Mutating a nanobody against a heavy metal-associated domain protein from Subdoligranulum

The target, a heavy metal-associated domain protein from Subdoligranulum: MPDDTGGRQHRRFPTTNKNQEDRILMKKMMKVEGMHCAGCSGRLKRLLEALPAVESAAADHAAGTAEVTLKSDLSADALKATVEKAGFTLVSVESAG

The starting nanobody (VHH): QVQLVESGGGLVQTGDSLRLSCAASGRTSSLLTMGWFRQAPGKERELVAAISLRGGSTYYADFAKGRFTISRDNAKNMLYLRMSSLKPEDTAVYYCAADVDDVILTDYKLYDYWGQGTQVTVSS

Structure prediction before any mutation:
Amino acid sequence: MPDDTGGRQHRRFPTTNKNQEDRILMKKMMKVEGMHCAGCSGRLKRLLEALPAVESAAADHAAGTAEVTLKSDLSADALKATVEKAGFTLVSVESAG
Amino acid sequence: QVQLVESGGGLVQTGDSLRLSCAASGRTSSLLTMGWFRQAPGKERELVAAISLRGGSTYYADFAKGRFTISRDNAKNMLYLRMSSLKPEDTAVYYCAADVDDVILTDYKLYDYWGQGTQVTVSS
Repeated sequence: MPDDTGGRQHRRFPTTNKNQEDRILMKKMMKVEGMHCAGCSGRLKRLLEALPAVESAAADHAAGTAEVTLKSDLSADALKATVEKAGFTLVSVESAG
Repeated sequence: QVQLVESGGGLVQTGDSLRLSCAASGRTSSLLTMGWFRQAPGKERELVAAISLRGGSTYYADFAKGRFTISRDNAKNMLYLRMSSLKPEDTAVYYCAADVDDVILTDYKLYDYWGQGTQVTVSS
């Protein structure tokens, strides 16, 4: 039988697997200038997804925007550095609720 | 115009500790991120740990958390990786890497400067 003992540690702590499935993910929206083509937004997406705190990213060169979904906190400075490494300019960052 | 030289690798047994060192020379004032990658046979380089030199932020891969510690000595331009509780799966060539942007990235292709690598072999 699977772990019948699981309930007896009296825990208010996780009895179930609470890894990635239970996390609260934060989003940040960016206004980005300098993206002039689909290749530009693809490059930015790949760089943003290389950040350890980023679960996923999207970039839209036509709208001049990018979004990151975060698995841990990430500073505006790190976002700015990443956007600049991609060759673009970060205009603003806002948290999306 | 930046050189990175690793040292401290070797043959050790399961459970041992080992400290890797990376000496940076040349135009080191431009470096804002440094880290350690490793490459096991048949695998791609993977980020082990990294440190942002301006903010002091650190990153550890899941396999390194609780066992490895990255640290730096900015006055000496040295980067260290102290590895404890070593396992056979830690066997790899370990590389020091650095970049001019102050952002930790997990993709090895995004780092401009590399050392030659130092072999770490952990026997059963």

The site on the target comprised the helical residues Leu47 and Ala50, the loop residues Leu51 and Pro52 just after them, and a second helical stretch bearing Ala78, Ala81, Thr82 and Lys85. Numbering is sequential along each chain and follows no antibody scheme.

The nanobody engaged this surface mainly through CDR3. Its Leu105 lay against target Ala50, Leu51 and Lys85, its Val103 against Ala81, and its Leu110 against Leu47, while its Thr106 hydrogen-bonded to Ala50. Binder Asp99 and Asp101 both formed salt bridges with target Lys85, and Tyr59, from CDR2, rested on target Pro52.

Structures and outcomes alike were computed, not measured, with each effect read from a comparison of predicted interfaces. Every round mutated the best nanobody so far, the incumbent, and was judged against it.

Round 1 tried Y59W, at the CDR2 tyrosine that rested on target Pro52. The variant ranked worse and was dropped. It could not be placed on the target with confidence, so there were no new contacts to read. Aromatic rings often stack well on proline, but the larger indole may not have fitted where the phenol did.

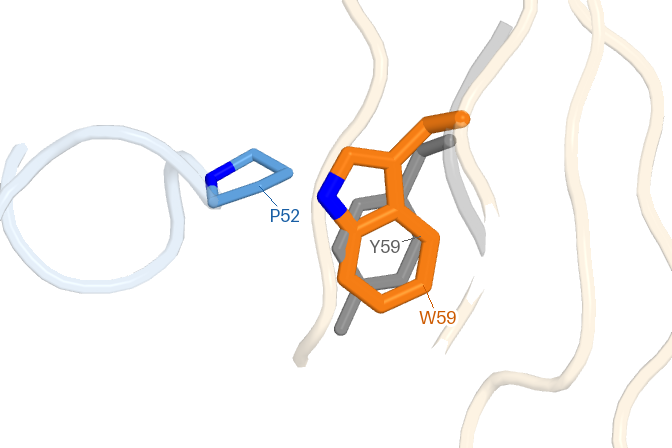
Y59W beside target Pro52, with the old side chain in gray, the new one in orange and the target in blue. The close-ups each come from a single predicted structure, whose polar contacts are dashed; some don't hold up in repeat predictions, and the text doesn't count them.

In round 2, D99E lengthened one of the two binder aspartates paired with target Lys85. The ranking was essentially unchanged, and the starting design remained the incumbent. Glu99 made the same salt bridge, which suggests that the flexible lysine could accommodate an extra methylene in its partner without gaining anything from it.

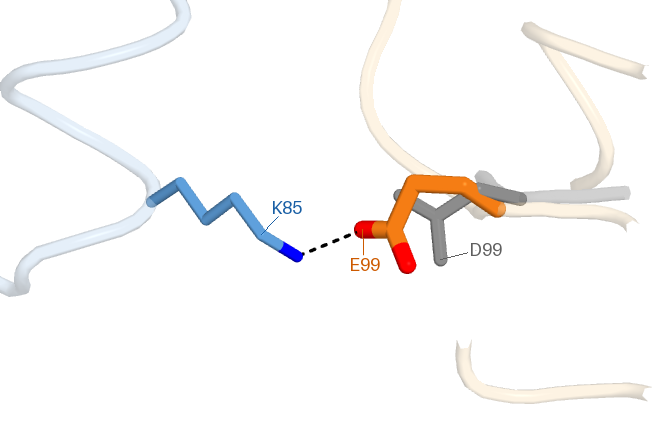
D99E and target Lys85.

Round 3 reversed a charge in CDR3 with K109E, at a lysine that had no consistent contact with the target. This ranked better and became the incumbent. Glu109 formed a salt bridge with target Arg46, next to the nonpolar patch. The likely gain was that a positive charge near the arginine had given way to a complementary one.

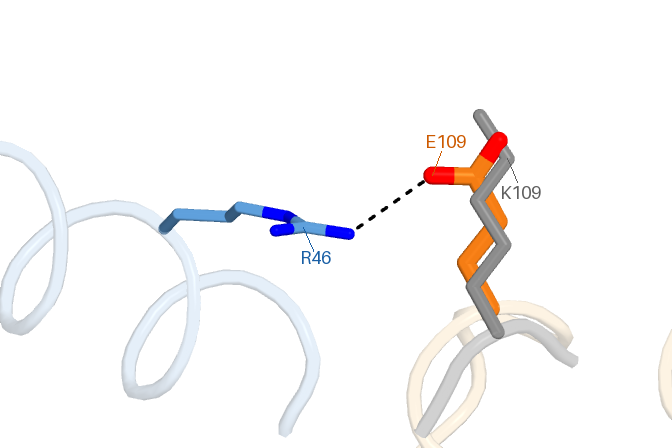
K109E and target Arg46.

Round 4 combined Y59V+D107H. In the incumbent, Tyr59 lay on target Pro52, and Asp107 formed its own salt bridge with target Arg46. The pair ranked far worse and was discarded, with no reliable pose to inspect. Valine would be expected to cover less of the proline, and histidine cannot offer an arginine a negative charge, but this round could not separate the two effects.

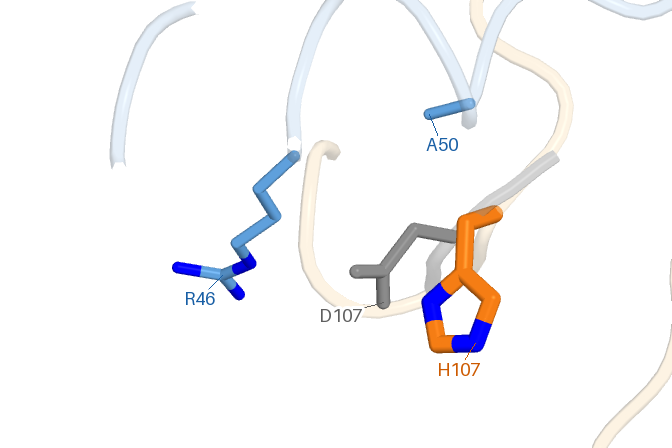
D107H laid onto the earlier design's pose, with target Arg46 and Ala50.

Round 5 introduced T106W+D107W. Thr106 had touched target Pro52 and hydrogen-bonded to the backbone of target Ala50 through both its main chain and its side chain, while Asp107 had paired with target Arg46. The result ranked far worse, and the incumbent stood. No dependable complex was predicted. Two adjacent indoles may have crowded the interface, though the loss of the acid could have been enough.

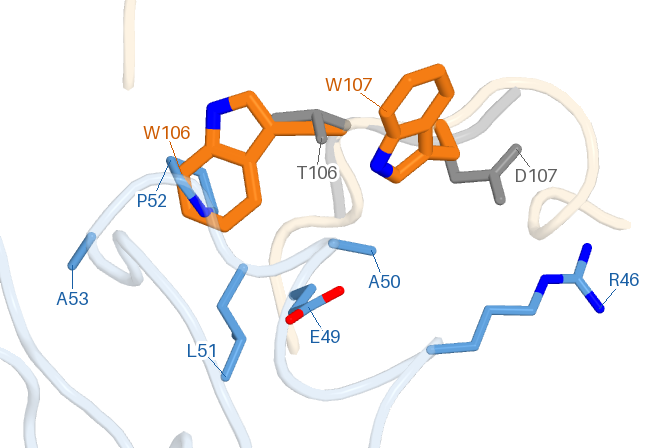
T106W+D107W superimposed on the earlier design's pose, with target Arg46 and Glu49 through Ala53.

In round 6, D107S alone replaced the aspartate that bridged to target Arg46. It too ranked far worse and was set aside, its placement uncertain. Because serine is small and polar, crowding was an unlikely cause. The simplest inference, consistent with the histidine and tryptophan variants as well, was that position 107 needed its carboxylate even with Glu109 close by.

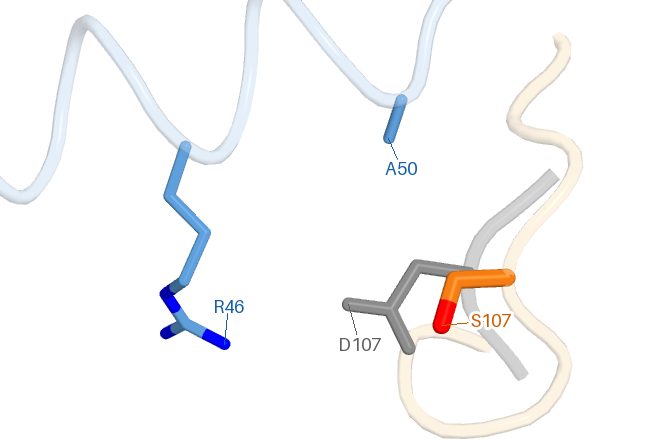
D107S with target Arg46 and Ala50.

Round 7 made two aliphatic swaps, I104V+L105I. Ile104 only grazed target Ala50, Leu51 and Pro52, whereas Leu105 sat against target Ala50, Leu51 and Lys85. The variant ranked far worse than the incumbent and was not kept. The prediction settled on no clear binding mode. Suspicion fell on position 105, where moving the branch closer to the backbone could have spoiled a close fit, but I104V may have contributed.

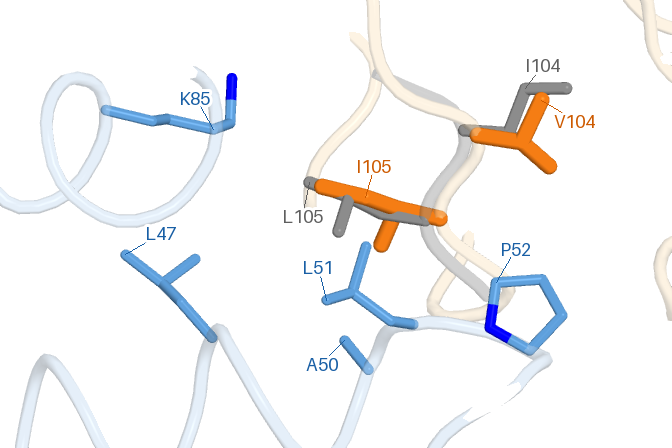
I104V+L105I among target Leu47, Ala50, Leu51, Pro52 and Lys85.

Round 8 returned to the tyrosine on target Pro52 with Y59R. This ranked far worse, leaving the incumbent in place, and gave no trustworthy pose. Arginine put a flexible, charged chain where a ring had met the proline. Taken with the tryptophan result, this suggested that the position preferred an aromatic ring of about tyrosine's size.

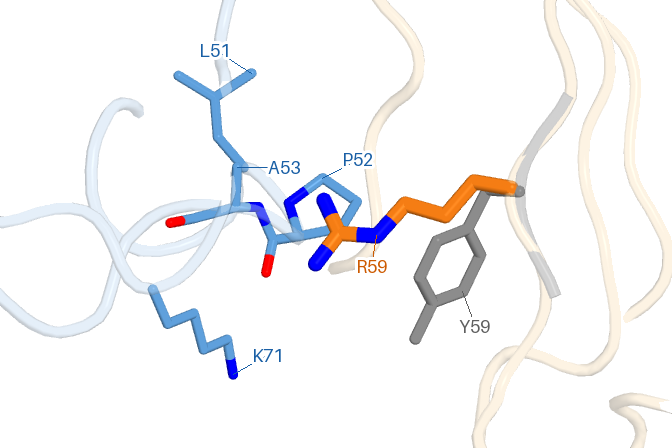
Y59R laid onto the earlier design's pose, with target Leu51, Pro52, Ala53 and Lys71.

Round 9 changed two leucines with L105E+L110V. Leu105 lay among target Ala50, Leu51 and Lys85, while Leu110 touched target Leu47 and hydrogen-bonded through its backbone to Lys85. The double mutant ranked far worse and was rejected. Its contacts could not be assigned with confidence. A carboxylate is costly to bury among nonpolar groups, even near a lysine, and valine may have fallen short of Leu47; either could account for the loss.

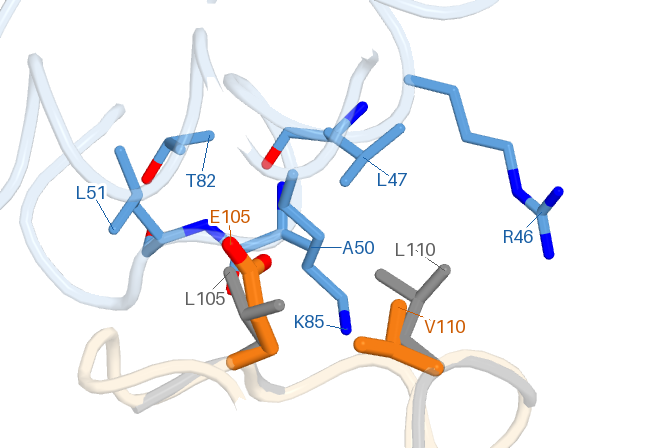
L105E+L110V on the earlier design's pose, with target Arg46, Leu47, Ala50, Leu51, Thr82 and Lys85.

In round 10, T106L replaced the threonine that touched target Pro52 and lent its hydroxyl to the backbone of target Ala50. The mutant ranked better and took over as the incumbent, now carrying K109E+T106L. Leu106 gave up the side-chain hydrogen bond, kept the one between the backbones, and packed against both Ala50 and Pro52. The added nonpolar contact probably outweighed a hydrogen bond that water could also supply.

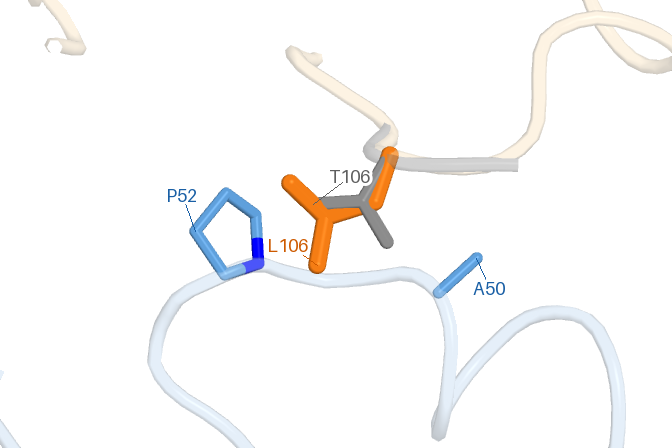
T106L beside target Ala50 and Pro52.

Round 11 applied L106S to that leucine, which covered target Ala50 and Pro52. Serine ranked worse, so leucine stayed. Ser106 retained the main-chain hydrogen bond and restored a side-chain one to the Ala50 backbone, but it no longer packed against either target residue. That supported the idea that nonpolar coverage mattered more here than a hydroxyl.

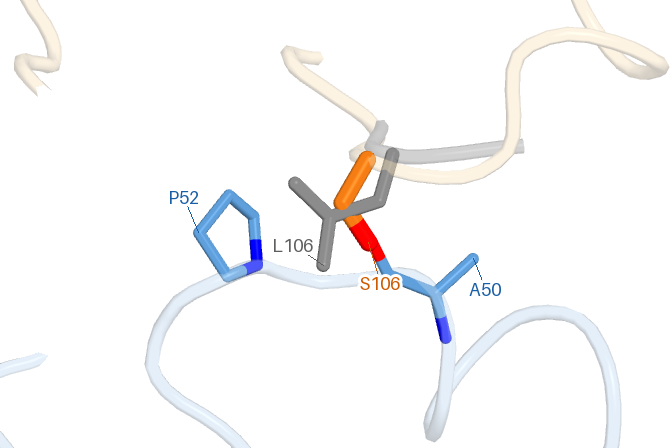
L106S beside target Ala50 and Pro52.

Round 12 paired D101E+L105I. Asp101 had both leaned on target Lys85 and formed a salt bridge with it, and Leu105 touched the same lysine along with target Ala50 and Leu51. The combination ranked far worse and went no further, yielding no credible pose. Both variants containing Ile105 had now fared badly, which pointed toward that mutation, although neither tested it alone.

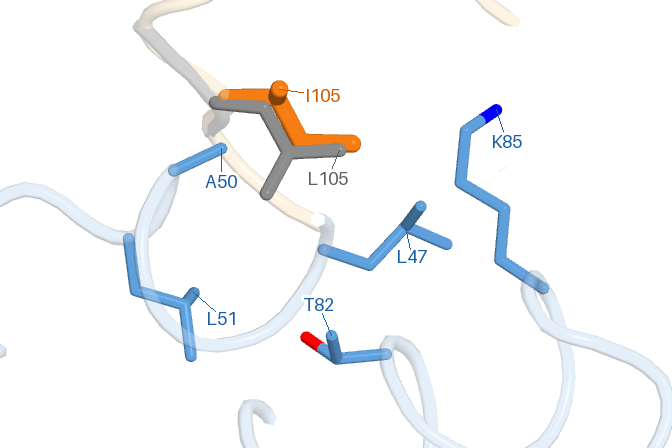
L105I overlaid on the earlier design's pose, with target Leu47, Ala50, Leu51, Thr82 and Lys85.

In round 13, D99Q put an amide in place of an acid that bridged to target Lys85. It ranked far worse, and Asp99 was retained. Although the variant had no well-defined pose, the comparison with round 2 was informative. Glutamate, nearly the same shape as glutamine, had been tolerated in an earlier background, so the negative charge was probably what position 99 required.

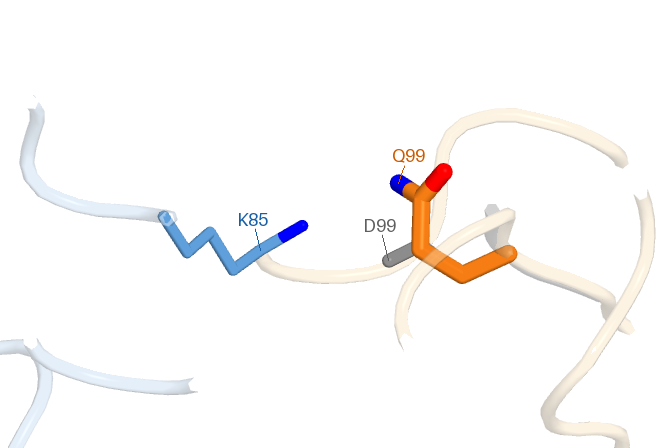
D99Q laid onto the earlier design's pose, with target Lys85.

Round 14 brought R54I+D101A. Arg54, in CDR2, had no persistent target contact, while Asp101 lay against target Lys85 and paired with its charge. This design ranked far better, and both mutations passed into the incumbent. Ile54 made no persistent contact either, and Ala101 still touched Lys85 but without the salt bridge, so the contacts did not explain the gain. A second acid at the lysine may have been dispensable, or removing a positive charge may have suited a site flanked by basic residues. Neither mutation could be credited separately.

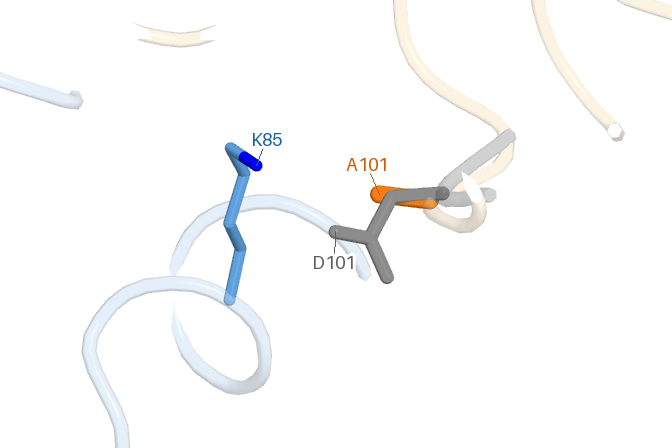
D101A and target Lys85.

Round 15 tested L105S, at the leucine lodged against target Ala50, Leu51 and Lys85. The ranking was far worse, the incumbent held, and no convincing complex emerged. Here the loss could be assigned to position 105 alone. Serine presumably left a gap where leucine had spanned the two parts of the site, and a need for leucine's nonpolar bulk and shape would also fit the glutamate and isoleucine variants.

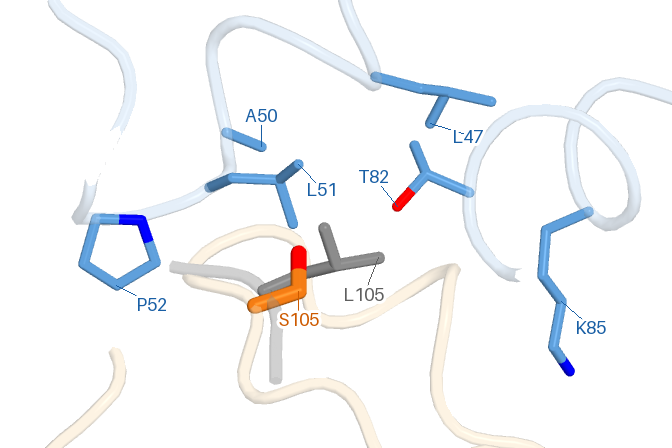
L105S among target Leu47, Ala50, Leu51, Pro52, Thr82 and Lys85.

In round 16, L106Y replaced the leucine that lay over target Ala50 and Pro52 and shared a backbone hydrogen bond with Ala50. Tyrosine ranked far worse and was not adopted. The variant could not be positioned reliably. A long, rigid ring may have been too much for a residue held so close to the target backbone, a reading compatible with the earlier double mutant containing Trp106.

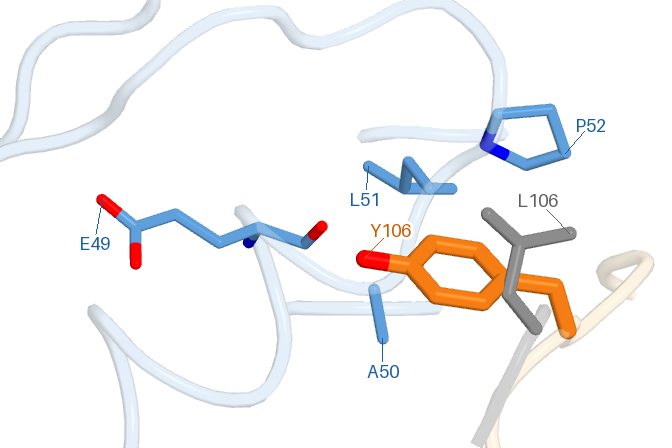
L106Y on the earlier design's pose, with target Glu49, Ala50, Leu51 and Pro52.

The best design overall was the incumbent from round 14, carrying R54I+D101A+T106L+K109E. It ranked far better than the starting nanobody, and its interface was predicted with confidence.

Its sequence: QVQLVESGGGLVQTGDSLRLSCAASGRTSSLLTMGWFRQAPGKERELVAAISLIGGSTYYADFAKGRFTISRDNAKNMLYLRMSSLKPEDTAVYYCAADVADVILLDYELYDYWGQGTQVTVSS

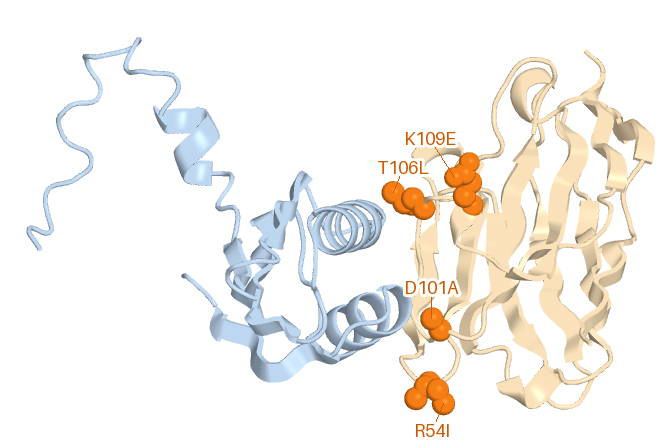
The whole final complex, with the target in pale blue, the binder in pale orange and the side chains that differ from the start as orange spheres.

For this target, the predictions favored a CDR3 that laid medium-sized aliphatic side chains across the nonpolar patch. That meant leucine at binder position 105, against target Ala50, Leu51 and Lys85, and leucine at 106, covering target Ala50 and Pro52 while hydrogen-bonding backbone to backbone with Ala50. Binder Val103, on target Ala78 and Ala81, and binder Leu110, on target Leu47, completed this surface, though neither was tested alone. From CDR2, tyrosine at 59 was the preferred partner for the proline.

Around that core, the predictions favored acids facing the target's basic residues: aspartate or glutamate at binder position 99 for Lys85, and aspartate at 107 and glutamate at 109 near Arg46. The bridges to Arg46 appeared in earlier incumbents but were not among the final design's steady contacts, so their structural role was less certain. Position 101 did not need an acid, at least with isoleucine at 54. The changes to avoid, on this evidence, were removing the charge at 99 or 107, replacing Leu105, putting serine or an aromatic ring at 106, and exchanging Tyr59 for tryptophan or arginine.